# Binder design review: a nanobody against a ferredoxin subunit

An aspartate on an exposed loop was the most distinctive residue of this site: a full negative charge beside a surface made mostly of glycines, small or greasy side chains and open backbone. The target was the non-heme iron oxygenase ferredoxin subunit from a Chloroflexaceae bacterium, possibly one domain of it. The binder was a 118-residue nanobody, numbered sequentially along the chain shown. All structures and outcomes here were computed, not measured; they are likely, but unverified.

Target sequence: MSPVRVASVADVPEGSAHTVEVNGHTIVIVHAGGAFYALDNTCSHADASLGEGEVDSDEMTIECPLHGSLFSLETGKPRTLPAYEPVATYPVTIENGELFVEYSD

Starting binder sequence: QVQLQESGGGLVQAGGSLRLSCAGSGRFSGAYSIAWFRQAPGKEREFVSSILLDVDLPVYRDSVKGRFTIARDNAANAVYLQMNSLKPEDTAVYYCAAIFYSGPLTYWGQGTQVTVSS

Modelled complex:
């Protein structure tokens, strides 16, 4: 698995989410609480884009915009119903202000 | 294991200044970001400021922008938060956090109390 460059840090300001395609798969990159996270973009409960949801930099969550489930950015686990299954998370690294994701099929 | 120690808190009058320091033991050098959070009694924890160590890029919560400055110490294993023009609403326990690429991603310090009197 080679890291894939997905964005610059400037593309993802604190408190924001940025969606990218990696090998035909949509991943959301989130900058919150001083950290960068990468998760599957599709909410585990419904066909909704987490990248369109609200980021909470204080609690490090992202909200599914369709049903309001809060997902932990660190673990991908839902903290609130109706979602009850996690979304996948991926390692993020930074080199010279560029963001890389370790994605594997 | 990473252990973080905050220092520099205390009691100060409104308009005064404090400088908080965050120092790590052990494997602190593996962190890519250091962040400050704060929590006042009866309130939710809130993000204050962070610095991306790779590119030395600071970030600030809007309410502290222009008053607080985050920077690395020349010692390389410490980060400080210079807090100027302090207001009573800045009263809280301040926590530093170290963020890593793998394993447990975020490690928290024990906190240091900042009290701003009017």
């Amino acid at each position: 698995m080679s890291p894939v460059r997905v964005a610059s840090v400037a593309d993802v300001p604190e408190g924001s989410a940025h969606t990218v395609e990696v090998n035909g798969h949509t991943i959301v990159i989130v900058h919150a609480g001083g950290a960068f996270y990468a998760l599957d973009n599709t909410c585990s409960h419904a066909d909704a884009s987490l990248g369109e949801g609200e980021v909470d930099s204080d609690e490090m969550t992202i909200e599914c915009p369709l049903h309001g489930s809060l997902f932990s950015l660190e673990t991908g686990k839902p903290r609130t119903l109706p979602a009850y299954e996690p979304v996948a998370t991926y390692p993020v690294t930074i080199e010279n202000g560029e963001l890389f994701v370790e994605y594997s099929d | 294991q990473v252990q973080l120690q905050e220092s520099g808190g205390g009691l100060v009058q409104a308009g005064g200044s404090l400088r908080l320091s965050c120092a790590g033991s052990g494997r602190f050098s593996g962190a890519y970001s250091i962040a400050w959070f704060r929590q006042a009694p009866g309130k939710e924890r809130e993000f204050v400021s962070s610095i991306l160590l790779d590119v030395d890029l600071p970030v600030y919560r809007d309410s502290v922008k222009g008053r607080f400055t985050i920077a690395r110490d020349n010692a390389a294993n410490a980060v400080y938060l210079q807090m100027n023009s302090l207001k009573p609403e800045d009263t809280a326990v301040y926590y530093c956090a170290a963020i890593f690429y793998s394993g447990p991603l975020t490690y928290w310090g024990q906190g240091t109390q900042v009290t701003v009197s009017s």

That aspartate was the target's D58. In the starting model, the binder's framework residue R61 formed a salt bridge with it, while R45 hydrogen-bonded to its backbone. The binder's CDR1 and CDR3 lay along the target's G33–F36 and V92–I94 stretches, and CDR2 reached V9, N96 and G97. Each variant below was built on the running best at that point.

## 1. S50->N, V59->M

Both substitutions fell in CDR2. S50 had only grazed the target's G34, and V59 had rested against E14. Together they were predicted to be a large loss for binding, and the running best stayed. The model gave no trustworthy placement, so no new contacts could be read. One possible reason was size: both new side chains were longer than the old.

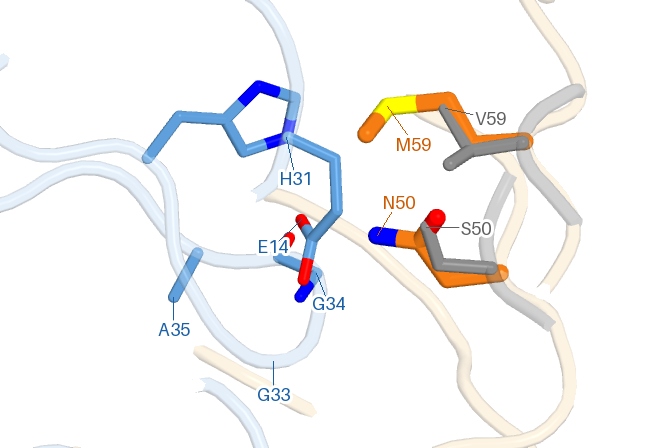
Close-up of S50->N and V59->M near the target's E14, H31, G33, G34 and A35 (old side chains gray, new ones orange, target residues blue), with the variant laid onto the earlier design's pose. Throughout, dashed lines are the polar contacts of just the one model drawn; the description keeps to bonds found in a majority of the models.

## 2. V55->I, S102->I

V55, in CDR2, had brushed the target's N96 and G97; S102, in CDR3, had no lasting contact. In this variant, the interaction with the target was predicted to be strengthened, and both substitutions were carried forward. I55 also reached V9, though lightly, while I102 still touched nothing consistently. The larger greasy side chain at 55 may have helped, but the contacts explained little of the gain.

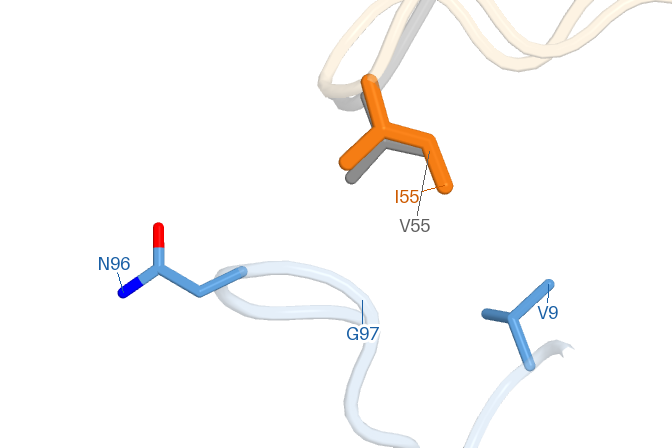
Close-up of V55->I beside the target's V9, N96 and G97.

## 3. Y101->M

Y101, in CDR3, had lain against the target's V92, T93 and I94, with its side chain hydrogen-bonded to the backbone of I94. According to the prediction, Y101->M made the binder much worse at holding the target, and it was dropped. No reliable pose emerged. Methionine cannot replace the tyrosine hydroxyl's hydrogen bond, which probably contributed.

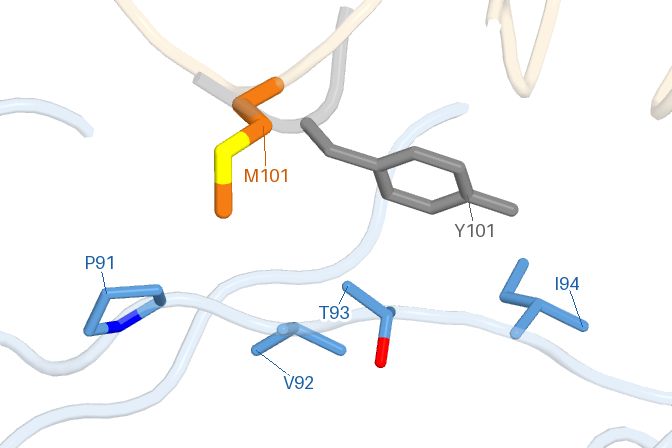
Close-up of Y101->M beside the target's P91, V92, T93 and I94.

## 4. Y32->F, D54->E, L105->D

In CDR1, Y32 had touched the target's A35 and I94 and hydrogen-bonded to the backbone of F36. In CDR2, D54 had bonded to the backbone of N96, and in CDR3, L105 had covered Y37. Scored as a set of three. Predicted verdict: large loss, not carried forward. The interface could not be modelled with confidence. L105->D put a charge where a greasy side chain had met an aromatic ring, a plausible problem, but the three effects could not be separated.

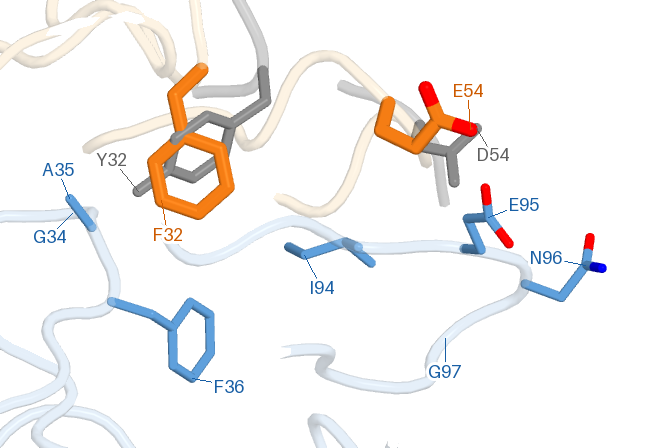
Close-up of Y32->F and D54->E near the target's G34, A35, F36, I94, E95, N96 and G97.

## 5. Y32->Q, S33->T, Y101->S

Y32 and Y101 still made the contacts described above, and S33, in CDR1, hydrogen-bonded to the backbone of the target's G34. Against the target, this variant was predicted to perform better than the running best, and it replaced it. Q32 kept the bond to F36 and added packing there. T33 kept its bond and also covered G34 and A35. S101 gave up the tyrosine's contacts for a hydrogen bond to the backbone of V92. Some contacts from F37, F47 and I99 disappeared, while D54 gained one with E95. Compact polar side chains seemed to suit this exposed backbone, though no single substitution could be credited.

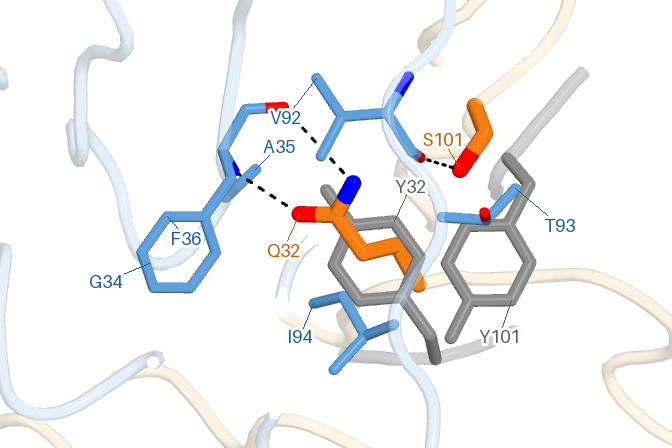
Close-up of Y32->Q and Y101->S near the target's G34, A35, F36, V92, T93 and I94.

## 6. T33->L, L52->R

T33 had bonded to the backbone of the target's G34 and touched G34 and A35. L52, in CDR2, had nestled against V9, F36 and I94. Applied to this binder, the pair was predicted to be strongly detrimental to binding the target, and the running best stood. The new arrangement could not be trusted. Leucine cannot make threonine's hydrogen bond, and arginine would bring a charge into a greasy patch; either could have hurt.

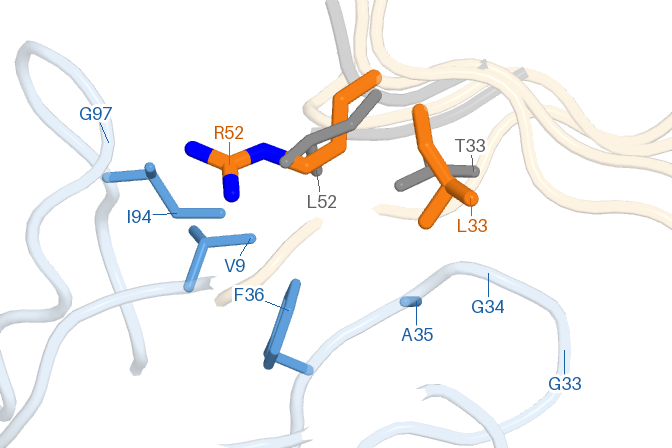
Close-up of T33->L and L52->R near the target's V9, G33, G34, A35, F36, I94 and G97, with the variant laid onto the earlier design's pose.

## 7. S50->I

S50 had only skimmed the target's G33 and G34. S50->I was predicted to be a large loss for binding and was not kept. The model offered no dependable pose. Isoleucine is much bulkier than serine, so crowding against the glycines was the likeliest explanation.

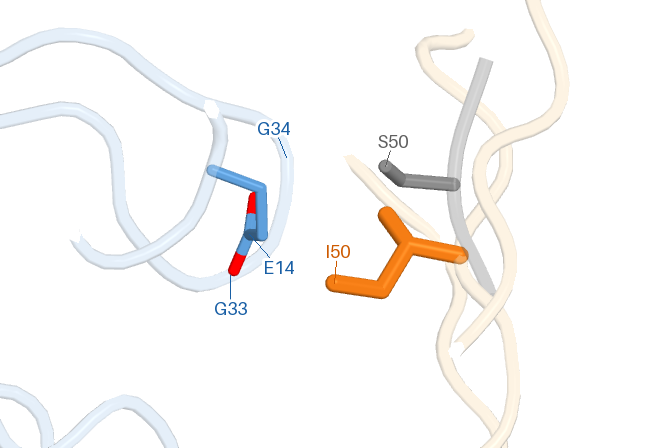
Close-up of S50->I beside the target's E14, G33 and G34.

## 8. T33->H, I102->Y

T33 had made its hydrogen bond to G34 and touched G34 and A35, while I102 had just met the target's P91. In this variant, the interaction with the target was predicted to be greatly weakened, so neither substitution was carried forward. Without a credible pose, the new contacts remained unknown. Both positions received a larger, ring-bearing side chain, which may have been too big, but the effects were not isolated.

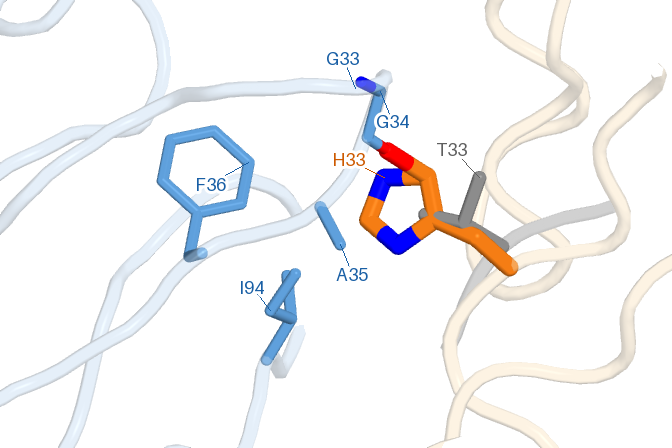
Close-up of T33->H near the target's G33, G34, A35, F36 and I94.

## 9. Q32->M, I99->L

Q32 had touched the target's A35, F36 and I94 and bonded to the backbone of F36; I99, in CDR3, had rested on A35. According to the prediction, the pair made the binder worse at holding the target, and it was set aside. M32 kept the packing and added V92, but the hydrogen bond was gone. L99 still met A35. Elsewhere, S101 gained packing on V92 and L105 lost Y37. The missing polar contact at 32 was a likely factor.

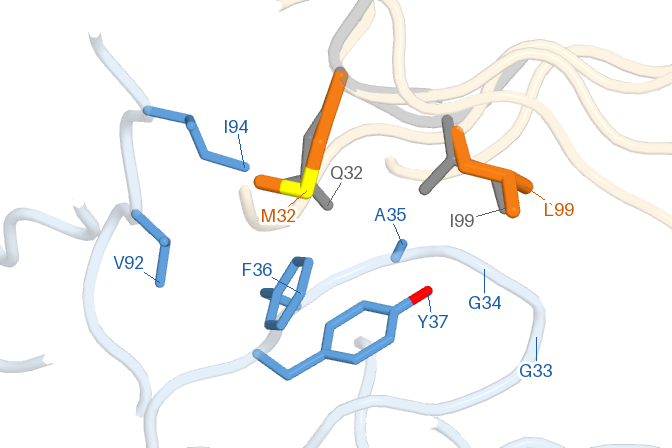
Close-up of Q32->M and I99->L near the target's G33, G34, A35, F36, Y37, V92 and I94.

## 10. I99->T, S101->R, P104->A

All three positions were in CDR3. I99 had touched the target's A35, S101 had bonded to the backbone of V92, and P104 had made no steady contact. Scored together. Predicted verdict: large loss, with the running best unchanged. T99 stayed on A35, R101 only skimmed V92 and T93, and A104 lightly met Y37 and E74. Q32 lost its bond to F36 and its contact with A35, and T33 also left A35; F37 and F47 regained contacts with G33 and E14. Replacing a small serine with a long, charged arginine may have disturbed the fit, but the cause was not isolated.

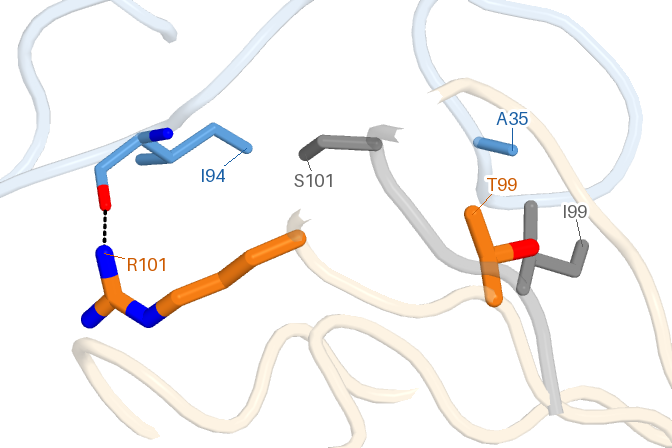
Close-up of I99->T and S101->R near the target's A35 and I94, with the old binder laid onto the new pose.

## 11. S50->Q

S50 still sat lightly over the target's G33 and G34. Against the target, the S50->Q variant was predicted to perform far worse than the running best, which was retained. No clear pose resulted. Glutamine is polar like serine but much larger, so size again looked like the more probable difficulty.

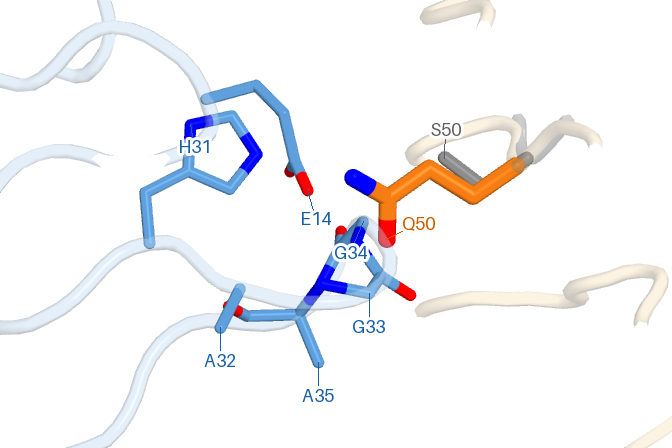
Close-up of S50->Q near the target's E14, H31, A32, G33, G34 and A35, with the variant laid onto the earlier design's pose.

## 12. Q32->Y, D54->E, I55->V

Q32 had its contacts with A35, F36 and I94 and its bond to F36. D54 had touched the target's I94 and E95 and bonded to the backbone of N96 and G97, and I55 had rested on G97. Applied to this binder, the trio was predicted to be strongly detrimental to binding the target and was rejected. Y32 preserved the listed contacts. E54 lost I94 and the bond to G97 but packed on N96, and V55 only skimmed G97. L52 also lost F36 and I94, and T33 lost A35, despite regained contacts from F37, F47 and I99. Valine's smaller side chain could explain the thinner contact at 55, but not the whole loss.

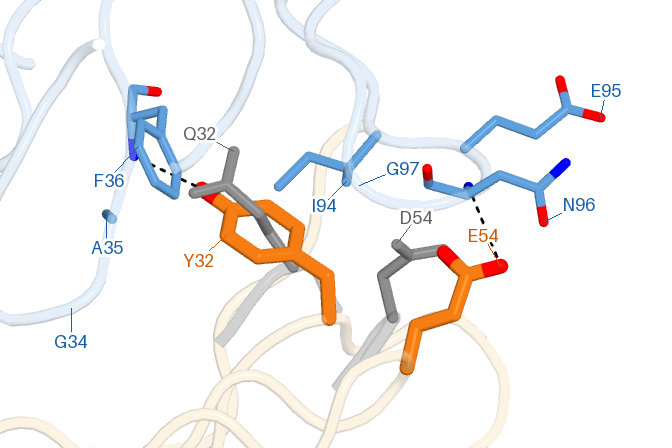
Close-up of Q32->Y and D54->E near the target's G34, A35, F36, I94, E95, N96 and G97.

## 13. A35->S

The binder's A35, in CDR1, had barely met the target's G33. A35->S was predicted to be a gain for binding and was carried forward. S35 formed a hydrogen bond to the backbone of G33. F47 regained E14, while T33 lost the target's A35 and L105 lost Y37. The new hydroxyl, adding a polar link with little bulk, was the likely reason.

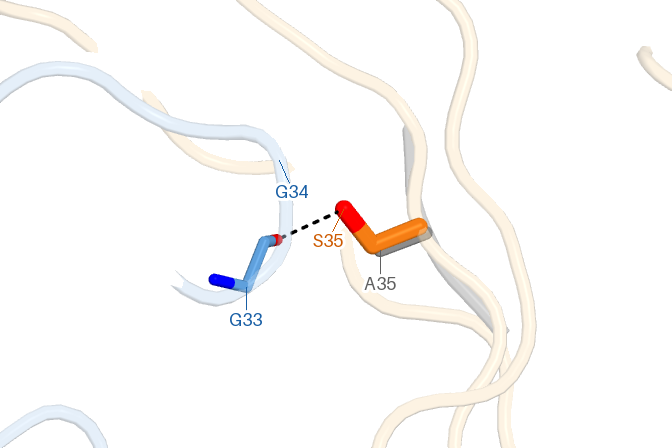
Close-up of the binder's A35->S beside the target's G33 and G34.

## 14. S35->D, D54->E, T106->N

S35 had bonded to the backbone of the target's G33, and D54 had kept its contacts with I94, E95, N96 and G97. T106, in CDR3, had hydrogen-bonded to E74 through both backbone and side chain. In this variant, the interaction with the target was predicted to be greatly weakened, and the running best remained. The pose was too uncertain to interpret. S35->D added bulk and charge at a snug position, one possible cause among three.

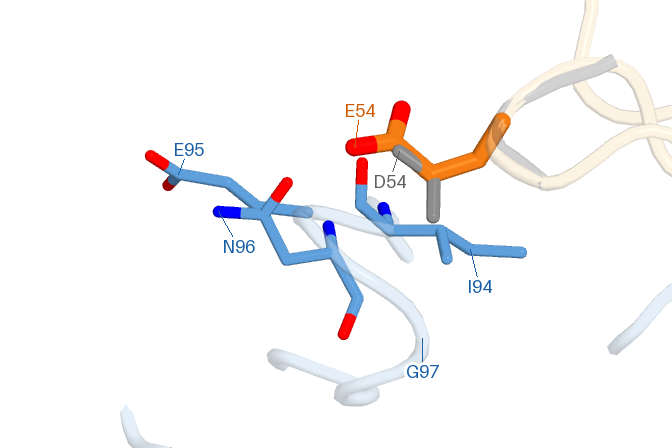
Close-up of D54->E near the target's I94, E95, N96 and G97, with the variant laid onto the earlier design's pose.

## 15. S101->G, T106->V

S101 had bonded to the backbone of the target's V92, and T106 had held E74 through its two hydrogen bonds. According to the prediction, the pair made the binder much worse at holding the target, and it was discarded. G101 kept only a backbone-to-backbone bond with V92, and V106 packed on E74 without hydrogen bonds. New contacts from F47 to S57 and W108 to M60 did not compensate. Both changes removed a side-chain hydroxyl, a probable shared weakness.

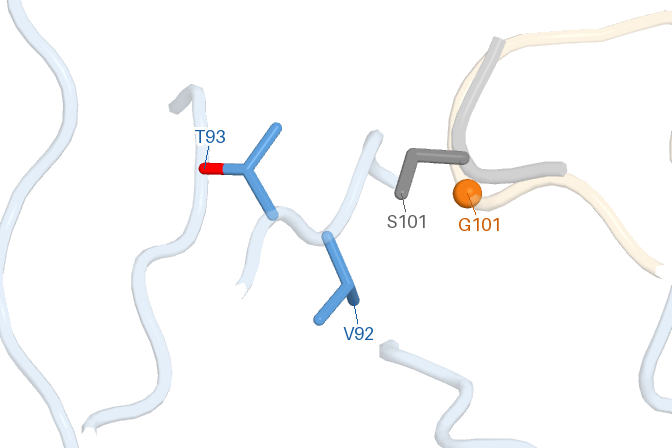
Close-up of S101->G beside the target's V92 and T93.

## 16. D54->Y

D54 had touched the target's I94 and E95 and bonded to the backbone of N96 and G97. Scored D54->Y. Predicted verdict: loss, not carried forward. Y54 had no lasting contact. L52 lost V9, I55 lost G97, and the binder's E46 came near the like-charged D58, although S50 gained G34. The large aromatic ring probably did not fit where the short acid had.

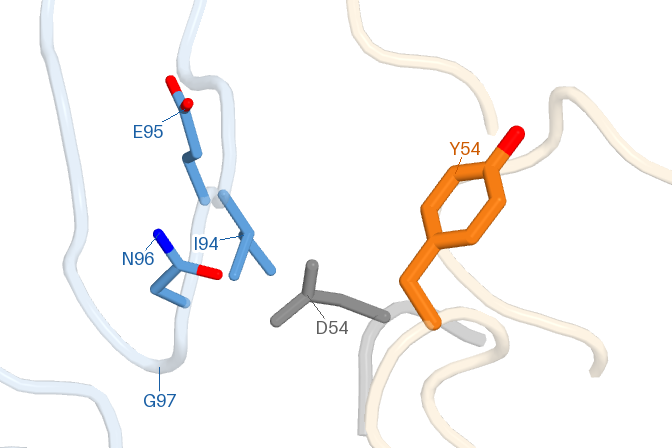
Close-up of D54->Y near the target's I94, E95, N96 and G97.

## 17. D54->E

D54 again started with its contacts to I94 and E95 and its bonds to N96 and G97. Against the target, the D54->E variant was predicted to perform on par with the running best, which was left unchanged. E54 kept the packing but lost both hydrogen bonds, while L105 regained Y37. Glutamate preserved the acid's charge, but the contacts did not settle why the lost bonds cost so little.

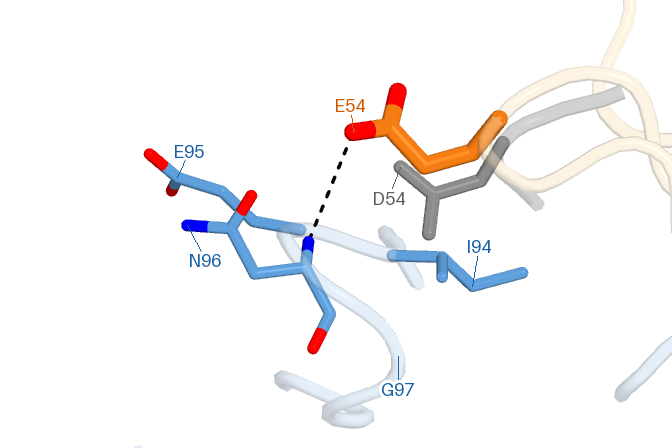
Close-up of D54->E near the target's I94, E95, N96 and G97.

## 18. T33->S, D54->T

T33 had bonded to the backbone of the target's G34 and packed there, and D54 had made the contacts just described. Applied to this binder, the pair was predicted to be detrimental to binding the target and was not adopted. S33 kept the hydrogen bond but not the packing, and T54 only brushed I94. Q32 lost A35 and F36, while F47 gained S57 and S50 gained G34. Threonine lacks aspartate's charge, and serine lacks threonine's methyl group; either may have mattered.

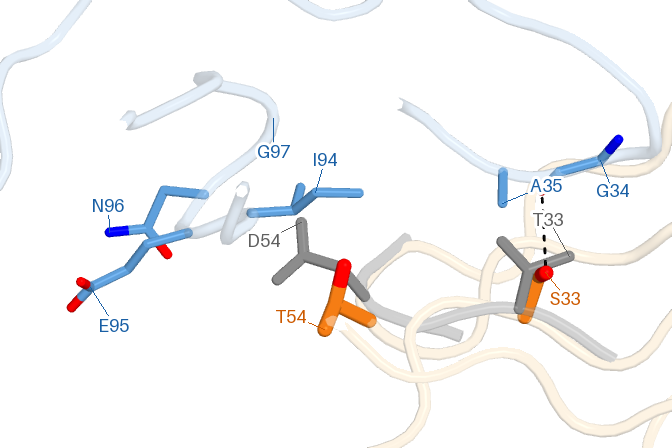
Close-up of T33->S and D54->T near the target's G34, A35, I94, E95, N96 and G97.

## The best design

The overall best was the variant that introduced A35->S. Relative to the start it carried Y32->Q, S33->T, A35->S, V55->I, Y101->S and S102->I, and it was predicted to bind far better.

Final binder sequence: QVQLQESGGGLVQAGGSLRLSCAGSGRFSGAQTISWFRQAPGKEREFVSSILLDIDLPVYRDSVKGRFTIARDNAANAVYLQMNSLKPEDTAVYYCAAIFSIGPLTYWGQGTQVTVSS

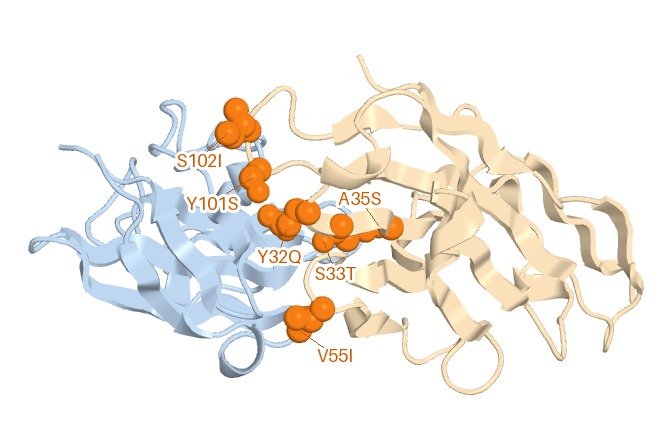
The whole final complex, with the target pale blue, the binder pale orange and the side chains that differ from the start shown as orange spheres.

## What this target wants from a binder

The predictions favored small or medium polar side chains over the target's exposed backbone. In CDR1, Q32 met F36, T33 met G34 and S35 met G33. Only A35->S was isolated as a gain; the preferences at 32 and 33 came from combined changes. At 101, serine's bond to V92 belonged to a winning combination, while methionine alone was a large loss in the earlier, tyrosine-bearing design.

Position 50 called for serine: isoleucine and glutamine each failed badly alone, and asparagine failed in company. Larger side chains there were best avoided. Position 54 favored a short acid, with glutamate alone about equal and tyrosine alone worse. Greasy side chains suited 52, against V9, F36 and I94, and probably 55, near N96 and G97. Arginine at 52 was a poor prospect, though it was tried only alongside another change.

T106 was worth keeping for its bonds to E74, although its replacements were never tested alone. On the framework, R45 and R61 were never varied, but their contacts with D58 argued for keeping both positive charges. The binder's E44, close to the like-charged E59, remained an untested weak point.